Client: This site poses a mixed chemical problem. Its strands expose greasy side chains, among them Phe9, Val33, Phe49 and Leu78, but glutamates and threonines sit between them, so a binder has to cover oil without stranding charge or polar groups. The target is a DUF2281 domain-containing protein from Chloroflexota, and the binder is a nanobody, numbered sequentially along its chain.

Target sequence: MNNYRYQLFDSVKLREVITLADGQDVAVGTSGVVVELFADGEAYLVELFGDWVKVDRDGELIPASADDPEAFTETIGLATLSEQQLELLKPAQKTVDARTQLLTVVDDLPESLLTEVVDFAEFLRQKQRRQELV
Starting nanobody: QVQLQESGGGLVQAGGSLRLSCAASGSFGGFYRVGWYRQAPGKLRELVAAIYGDTFIHYADSVKGRFTISRDNAKNTVYLQMNSLKAEDTAVYYCNAMRKRGGGMIDYWGQGTQVTVSS

Structure prediction before any mutation:
């Protein structure tokens, strides 16, 4: 039984220069994300990332800061790569759920707002318990 | 928070067509990729088609020329038009949306819709 070295949506980076099908060379250290797994880890389809961009009012891609909440990295291509051509950058966060989102937000809140979050969560818990007892 | 709901699956004869829809209950704003994956019994989930931003579209080789992905931002909906269906297309089809924020990837999945292609 083979285990995949990388999982779907792992963030990865290139260990070597990769030439895309259109002839474009992509530098060592370029980041990407695994979007498909092949043949027990013999190969991975990787989406490779370029610069930070966003969509303007006319639907065009324009440069953006990584700190812009609307920004994303432009896709420069997809490549089928072996395990040895890649390095793990960050493991995938399996399914973004409300618990994960909540914990991320809470880490940035001041103590006074944390208390309000706790109060609201307690309200919802008591509401749920009433419904389950019916 | 964004929830995704697929629709349009069902049973269809080989050579037939289906149109899948994926509606978002929240804003699609800020997603850099929306697309479709599928998973047949005993197989890994595989990429079918994806739109990156509004400019780059990728199709798996097995569906090129038969499937068309499109996006209606006003309706927060992504479509997969599936023509010339084959038995090999039988799978659960999943809508996926992905956002890159703060050095991490955040993705959302629908629950899936069954597509069954019979002879």
């Amino acid at each position: 039984m083979n285990n995949y070295r990388y999982q779907l949506f792992d963030s990865v980076k290139l260990r070597e220069v990769i030439t895309l099908a259109d002839g474009q060379d992509v530098a060592v250290g370029t980041s990407g994300v695994v979007v498909e797994l092949f043949a027990d880890g013999e190969a991975y389809l990787v989406e490779l990332f370029g610069d930070w961009v966003k969509v303007d009012r006319d639907g065009e891609l324009i440069p953006a800061s990584a700190d812009d909440p609307e920004a994303f990295t432009e896709t420069i291509g997809l490549a089928t790569l072996s395990e040895q051509q890649l390095e793990l950058l960050k493991p995938a966060q399996k399914t973004v759920d409300a618990r994960t989102q909540l914990l991320t937000v809470v880490d940035d809140l001041p103590e006074s707002l944390l208390t309000e979050v706790v109060d609201f969560a307690e309200f919802l818990r008591q509401k749920q318990r009433r419904q389950e007892l019916v | 928070q964004v929830q995704l709901q697929e629709s349009g699956g069902g049973l269809v004869q080989a050579g037939g067509s289906l149109r899948l829809s994926c509606a978002a209950s929240g804003s699609f704003g800020g997603f850099y990729r929306v697309g479709w994956y599928r998973q047949a019994p005993g197989k890994l989930r595989e990429l079918v088609a994806a739109i990156y931003g509004d400019t780059f579209i990728h199709y798996a080789d097995s569906v090129k020329g038969r499937f068309t992905i499109s996006r209606d931002n006003a309706k927060n909906t992504v479509y997969l038009q599936m023509n010339s269906l084959k038995a090999e297309d039988t799978a659960v089809y999943y809508c996926n949306a992905m956002r890159k924020r703060g050095g991490g990837m955040i993705d959302y999945w629908g629950q899936g819709t069954q597509v069954t292609v019979s002879s």

Consultant: Both the structures and the verdicts here are computed, not measured: each candidate is judged from its modelled complex and how favorable that interface looks. The starting nanobody is the first baseline.

Client: The first candidate carries p.Phe56Leu in CDR2 and p.Met98Ile in CDR3. How does it fare?

Consultant: It is predicted to impair binding, so the baseline stays. In the baseline, Phe56 lies against the target's Thr75 and Leu78, and Met98 against Phe9. The variant's model is too uncertain to show what replaces those contacts. Both new side chains are still greasy, so loss of polarity can't be the reason, and the two effects can't be separated.

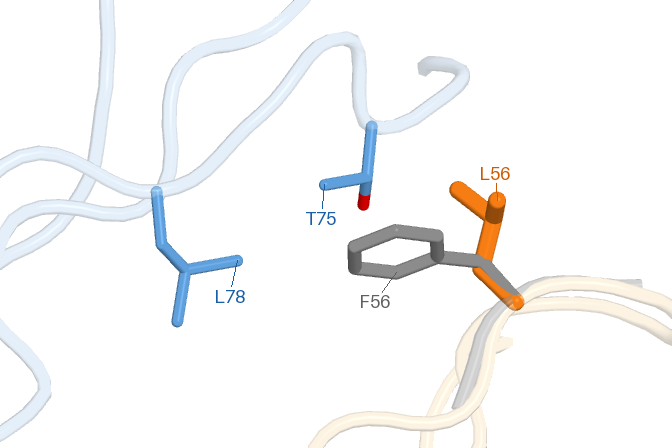
Binder change p.Phe56Leu near target Thr75 and Leu78, with the old side chain gray, the new one orange and the target blue, laid onto the earlier pose. Here and below, any dashes link polar atoms that lie close in one sampled model; the text follows the consensus of the predictions, so the two can differ.

Client: Next come p.Gly30Gln in CDR1 and p.Gly104Thr in CDR3. Do polar side chains help in place of two glycines?

Consultant: Predicted binding is essentially unchanged, and neither change is kept. Gln30 finds no lasting target contact, as Gly30 found none. Binder Thr104 now rests against the target's own Thr104, where Gly104 only grazed Lys90. Elsewhere Tyr32 gains contact with Thr75, while Asn96 and Met98 leave Phe9. Perhaps these gains and losses cancel.

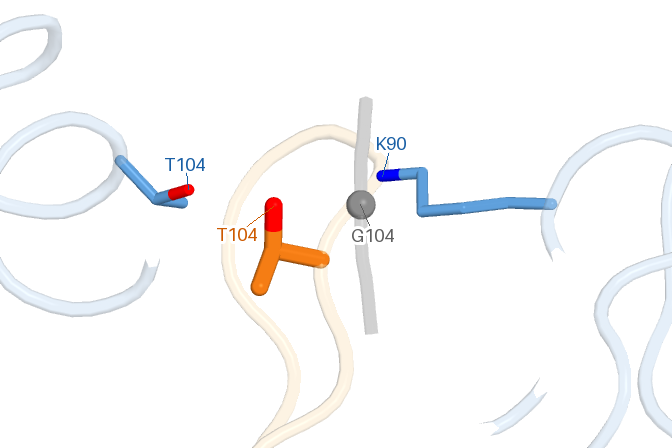
Binder change p.Gly104Thr beside target Lys90 and Thr104.

Client: What about p.Gly30Arg alone, a long positive side chain at that same CDR1 position?

Consultant: This one is predicted to bind better and becomes the baseline. The contacts don't explain why: neither Gly30 nor Arg30 holds onto the target in these models. The only recorded gain is elsewhere, where the binder's Leu47 settles against Glu36.

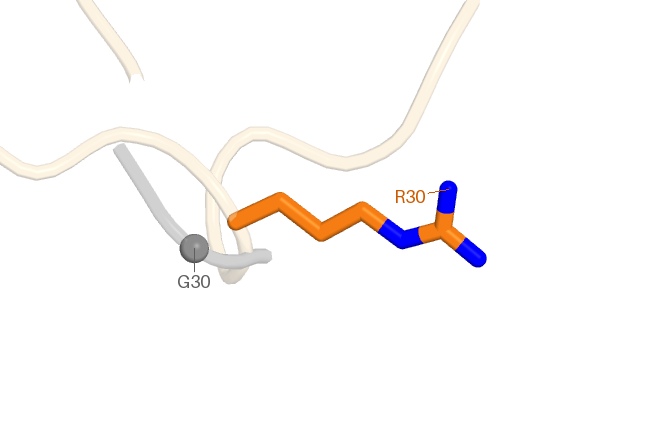
Binder change p.Gly30Arg, with the old binder laid onto the new pose and no target residue close enough to be drawn.

Client: Now p.Phe56Glu alone, an acid for an aromatic ring in CDR2.

Consultant: Predicted binding is sharply reduced, and the baseline keeps Phe56. That ring covers Thr75 and Leu78, whereas the variant's own contacts can't be read with confidence. A likely reason is that a charged carboxylate is a poor substitute for a greasy ring against leucine.

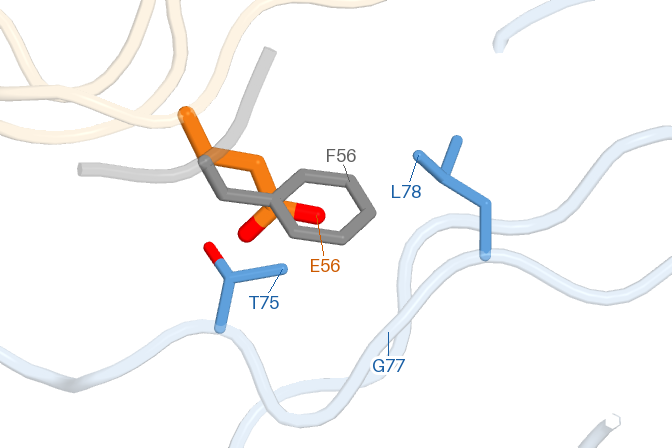
Binder change p.Phe56Glu near target Thr75, Gly77 and Leu78.

Client: The next candidate pairs p.Arg33Tyr in CDR1 with p.Gly103Thr in CDR3.

Consultant: It is predicted to bind far worse and is dropped. Arg33 forms a salt bridge with the target's Glu47, and the backbone of Gly103 hydrogen-bonds to Lys90. No trustworthy contacts emerge for the replacements. Tyrosine has no positive charge to offer Glu47, which may contribute, but the threonine came along too.

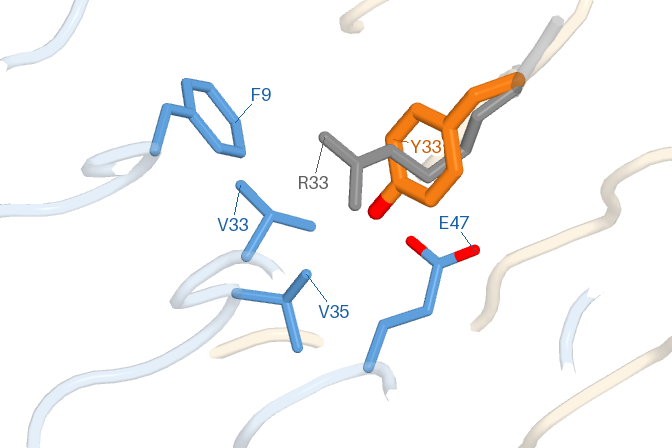
Binder change p.Arg33Tyr near target Phe9, Val33, Val35 and Glu47, laid onto the earlier pose.

Client: And p.Arg99Ile, which swaps a charge for a greasy side chain in CDR3?

Consultant: It is predicted to improve binding and joins the baseline. Again the contacts give no explanation, since neither Arg99 nor Ile99 has a lasting target partner here. Relief from an unpaired charge is possible, but only a guess.

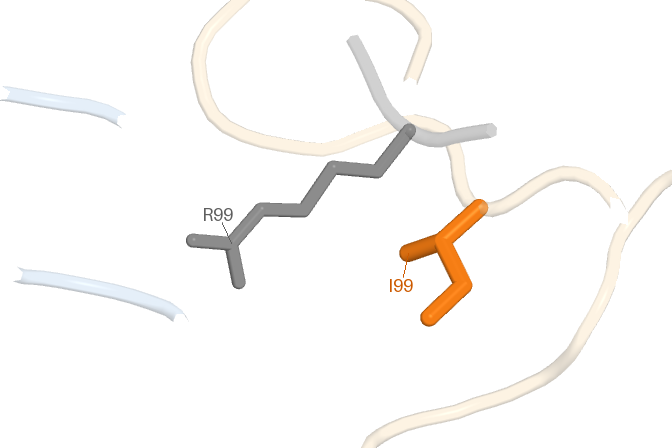
Binder change p.Arg99Ile, with no target residue close enough to be drawn.

Client: Then p.His58Arg in CDR2 arrives with p.Asn96Phe in CDR3.

Consultant: Predicted binding falls heavily, so both are left out. His58 rests on Leu45 and Leu78, but Arg58 only brushes Leu78. Phe96 stays on Phe9, as Asn96 did. The whole pose shifts, and Tyr52 leaves Thr75. Arginine's charge may suit the two leucines poorly, though the candidate doesn't isolate it.

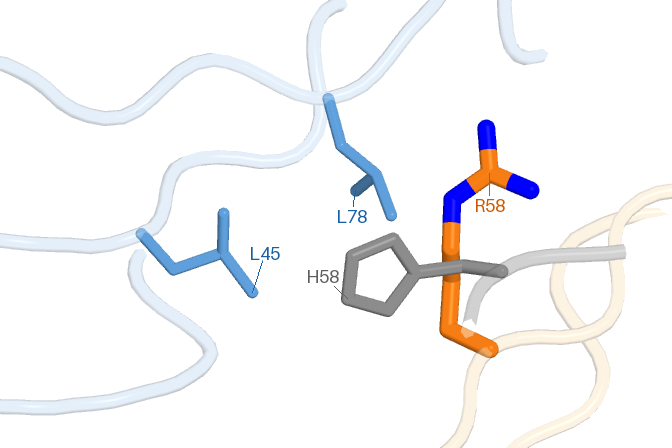
Binder change p.His58Arg near target Leu45 and Leu78.

Client: Two neighbors in CDR1 change together next: p.Tyr32Asn and p.Arg33His.

Consultant: The pair is predicted to bind better and is carried forward. Tyr32 had covered Phe72; Asn32 instead touches Phe49, and its side chain hydrogen-bonds to Thr75 and to the backbone of Thr73. His33 trades the salt bridge with Glu47 for a hydrogen bond and keeps Phe9. The pose moves as well, bringing Ile99 onto Phe72. Asparagine's polarity plausibly suits the threonines, but credit belongs to the pair.

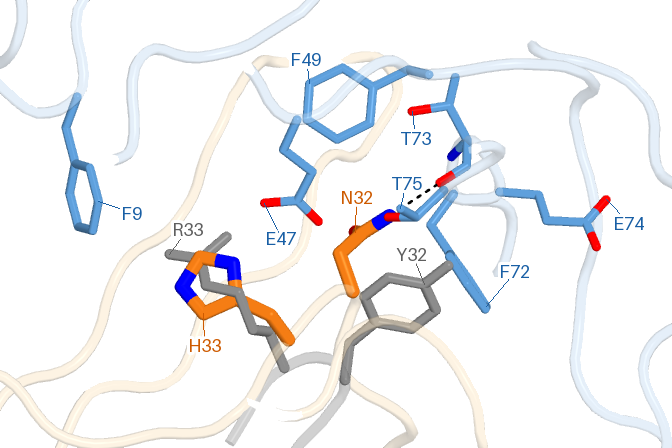
Binder changes p.Tyr32Asn and p.Arg33His near target Phe9, Glu47, Phe49, Phe72, Thr73, Glu74 and Thr75.

Client: Three CDR3 changes follow: p.Lys100Tyr, p.Gly104Asp and p.Met105Leu.

Consultant: Together they are predicted to improve binding, and all three enter the baseline. Lys100 already touched Phe49; Tyr100 does too, and adds Ser31, while backbone hydrogen bonds still tie this position to Thr73. Asp104 only skims Lys90. Leu105 keeps Val33 but lets go of Phe9. An aromatic ring against Phe49 is a plausible benefit, not an isolated one.

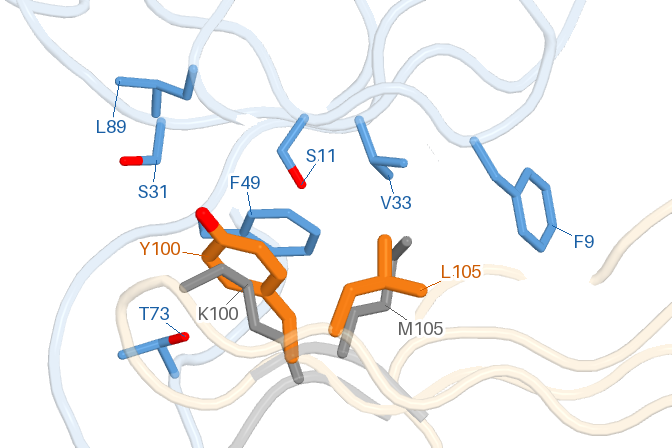
Binder changes p.Lys100Tyr and p.Met105Leu near target Phe9, Ser11, Ser31, Val33, Phe49, Thr73 and Leu89.

Client: Suppose p.His33Arg restores the arginine, alongside p.Met98Tyr and p.Tyr100Trp.

Consultant: That candidate is predicted to bind much worse, and the baseline stands. His33 had touched Phe9 and hydrogen-bonded to Glu47; Arg33 now has no lasting target contact. Tyr98 takes up Glu47 but abandons Val33 and Phe49, which Met98 covered. Trp100 keeps Phe49 and Thr73, exchanging Ser31 for Val33. Lost greasy contact at 98 may matter, but three changes are entangled.

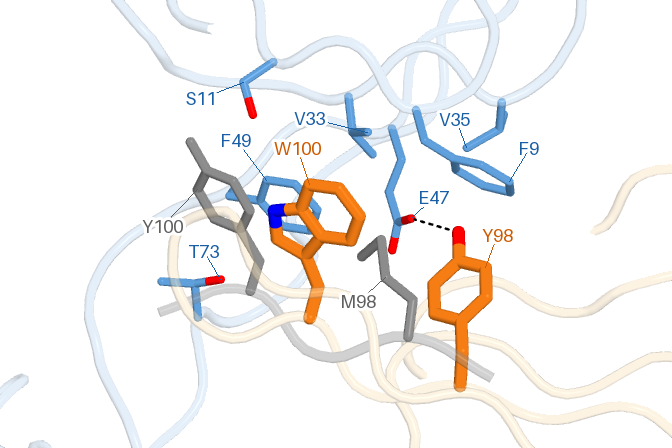
Binder changes p.Met98Tyr and p.Tyr100Trp near target Phe9, Ser11, Val33, Val35, Glu47, Phe49 and Thr73.

Client: Next are p.Tyr52Val and p.Phe56Glu in CDR2, with p.Met98Phe in CDR3. The glutamate has been seen before.

Consultant: This time its candidate is predicted to bind better, and all three changes are kept. Phe56 had lost its target contacts in this baseline, so glutamate displaces little, and Glu56 touches Leu78. Val52 holds Glu47 and Leu78, exchanging Val35 for Thr75. Phe98 spreads over Phe9, Val33, Val35, Glu47 and Phe49, where Met98 met only Val33 and Phe49. That wider greasy cover is the likeliest help, though not separately tested. Asp104 also gains a salt bridge with Lys90.

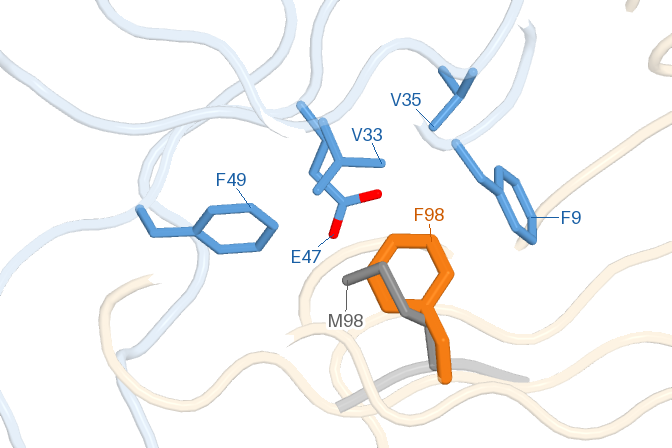
Binder change p.Met98Phe near target Phe9, Val33, Val35, Glu47 and Phe49.

Client: Would p.Asn32Asp, p.Val52Ile and p.Leu105Phe refine that?

Consultant: No, the trio is predicted to impair binding and is set aside. Most local contacts survive: Asp32 still bonds to Thr75 and touches Phe49, and Phe105 covers Phe9 and Val33 just as Leu105 did. Ile52, however, loses Thr75, and the salt bridge from Asp104 to Lys90 disappears. Losing that charge pairing may contribute.

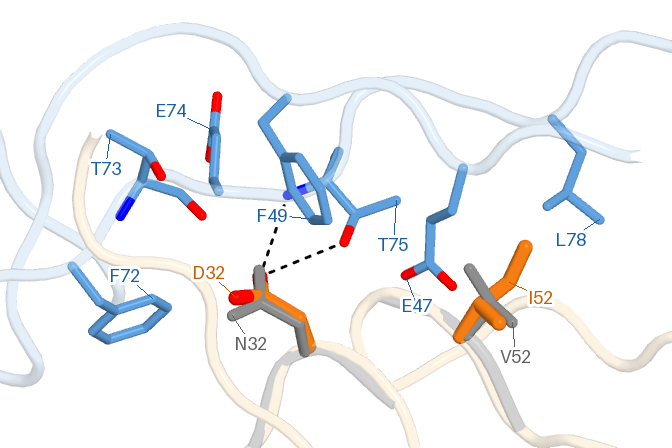
Binder changes p.Asn32Asp and p.Val52Ile near target Glu47, Phe49, Phe72, Thr73, Glu74, Thr75 and Leu78.

Client: Here is a single change, p.Phe98Arg in CDR3, with Glu47 nearby.

Consultant: It is predicted to bind far worse, and Phe98 remains. Arg98 does form a salt bridge with Glu47 and still touches Phe9, but contact with Val33, Val35 and Phe49 is gone. Asn96, Leu105 and Asp107 also come away from Phe9. One charge pair apparently doesn't repay the lost greasy cover.

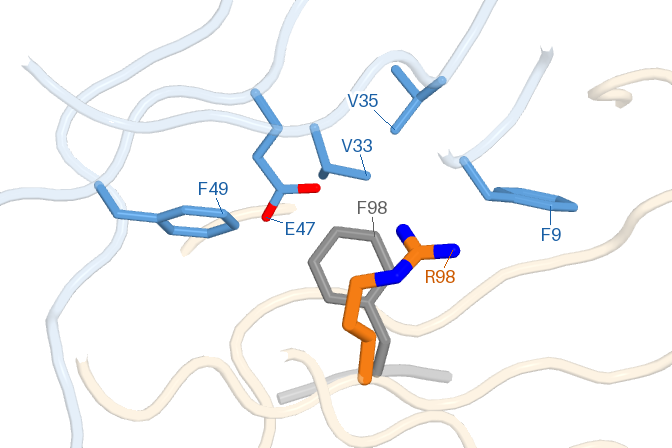
Binder change p.Phe98Arg near target Phe9, Val33, Val35, Glu47 and Phe49.

Client: How about p.Asn32His, p.His58Phe and p.Asp107Asn together?

Consultant: Predicted binding is greatly reduced, so none is adopted. His32 keeps a bond to the backbone of Thr73 but loses the one to Thr75. His58 had bonded to Glu36 and covered Leu45 and Leu78; Phe58 retains only Leu45. Asn107 stays on Phe9, like Asp107. Phenylalanine's side chain can't hydrogen-bond to Glu36, one possible cause among three changes.

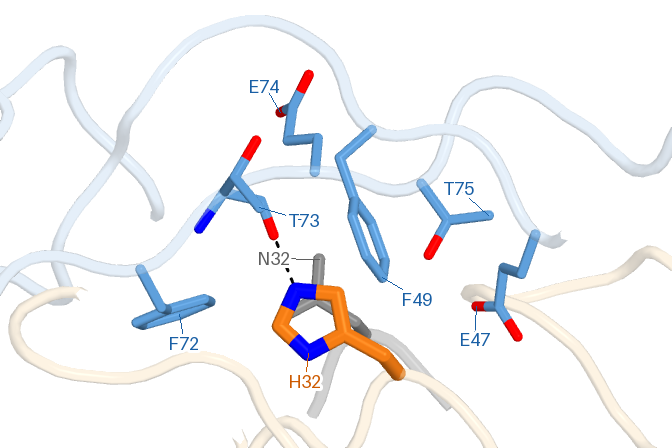
Binder change p.Asn32His near target Glu47, Phe49, Phe72, Thr73, Glu74 and Thr75.

Client: Now p.His33Lys, p.His58Arg and p.Leu105Val, with two positive charges near the glutamates.

Consultant: The result is predicted to be much worse, and the baseline holds. Lys33 keeps Val35 but loses the hydrogen bond to Glu47. Arg58 gains a salt bridge with Glu36 yet gives up Leu78. Val105 keeps Val33 and loses Phe9, perhaps because it is smaller than leucine. The blame can't be divided.

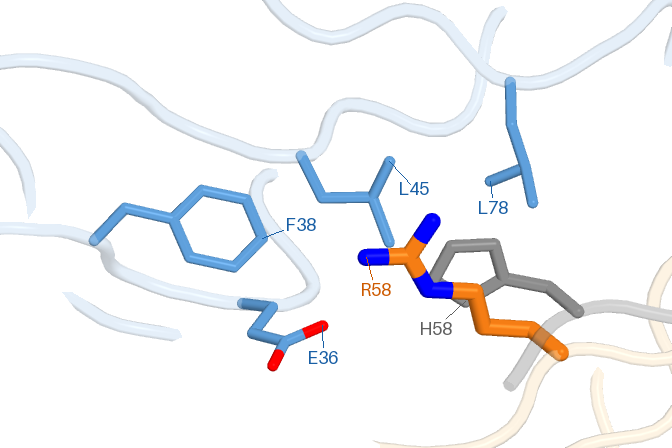
Binder change p.His58Arg near target Glu36, Phe38, Leu45 and Leu78.

Client: What does the conservative p.Arg101Lys do in CDR3?

Consultant: Predicted binding is about the same, and the baseline keeps Arg101. Both side chains lie against Trp52 and Phe72 and bond to the backbone of Pro69; only arginine also reaches that of Ala71. The shared positive charge and length probably explain the tolerance.

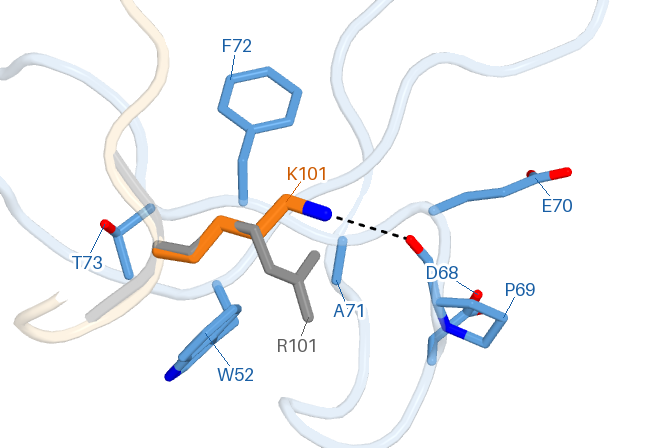
Binder change p.Arg101Lys near target Trp52, Asp68, Pro69, Glu70, Ala71, Phe72 and Thr73.

Client: And methionine at two places, p.His58Met and p.Tyr100Met?

Consultant: The pair is predicted to bind worse and goes no further. Met58 keeps Leu45 but loses Leu78 and the hydrogen bond to Glu36. Met100 keeps Phe49 and the backbone bonds to Thr73, but not Ser31 or Val33. Methionine can't replace histidine's hydrogen bond, which may be part of the cost.

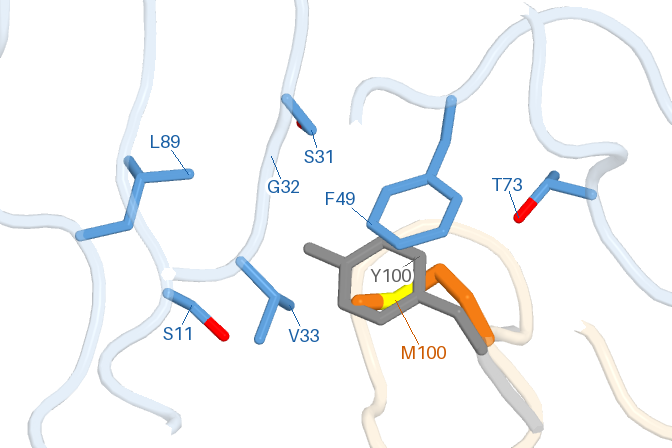
Binder change p.Tyr100Met near target Ser11, Ser31, Gly32, Val33, Phe49, Thr73 and Leu89.

Client: Last, p.Glu56Met puts a greasy side chain back in CDR2.

Consultant: It leaves predicted binding roughly where it was, so Glu56 stays. Glu56 touches Leu78 and Met56 touches Gly77, one modest contact for another. In this pose the position seems to matter little.

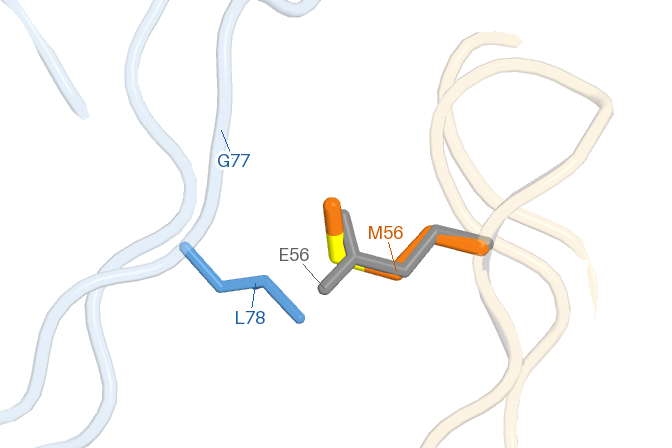
Binder change p.Glu56Met near target Gly77 and Leu78.

Client: Which design ends up best?

Consultant: The one that brought in p.Tyr52Val, p.Phe56Glu and p.Met98Phe, on top of the changes kept earlier. It is predicted to bind far better than the starting nanobody, though real binding remains unknown.

Final nanobody: QVQLQESGGGLVQAGGSLRLSCAASGSFGRFNHVGWYRQAPGKLRELVAAIVGDTEIHYADSVKGRFTISRDNAKNTVYLQMNSLKAEDTAVYYCNAFIYRGGDLIDYWGQGTQVTVSS

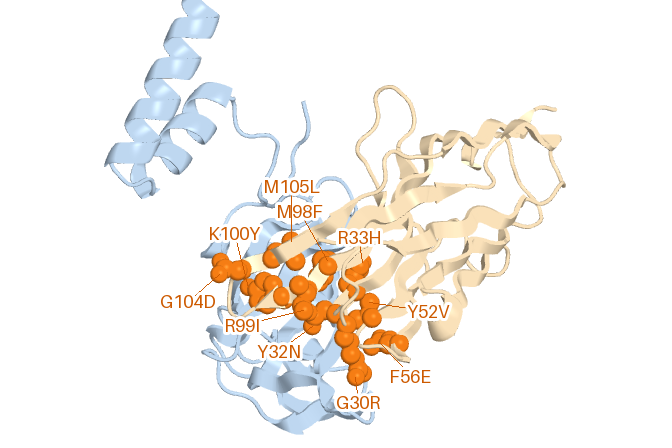
The whole final complex, with the target pale blue, the binder pale orange and the side chains that differ from the start shown as orange spheres.

Client: So what does this target want from a binder?

Consultant: The predictions favor a greasy CDR3 center. Position 98 wants a broad, nonpolar aromatic: phenylalanine spans Phe9 to Phe49, and arginine there, tested alone, is costly despite its salt bridge. Tyrosine at 100 and leucine at 105 support it, though their alternatives were tried only in combinations.

Around that center, polar groups need partners. Asn32 serves Thr73 and Thr75, His33 serves Glu47, and Asp104 pairs with Lys90. His58 both bonds to Glu36 and covers leucines; arginine, phenylalanine and methionine there all appeared in losing candidates, always with company. At 101, a long positive side chain suffices, arginine or lysine.

Position 52 does well with valine, within a winning group. Position 56 depends on the pose: glutamate is harmful where Phe56 covers Thr75 and Leu78, and tolerated once that contact has gone. Arg30 and Ile99 each help alone, for reasons the contacts leave open. Above all, the predictions advise against trading broad greasy cover for a single charge pair.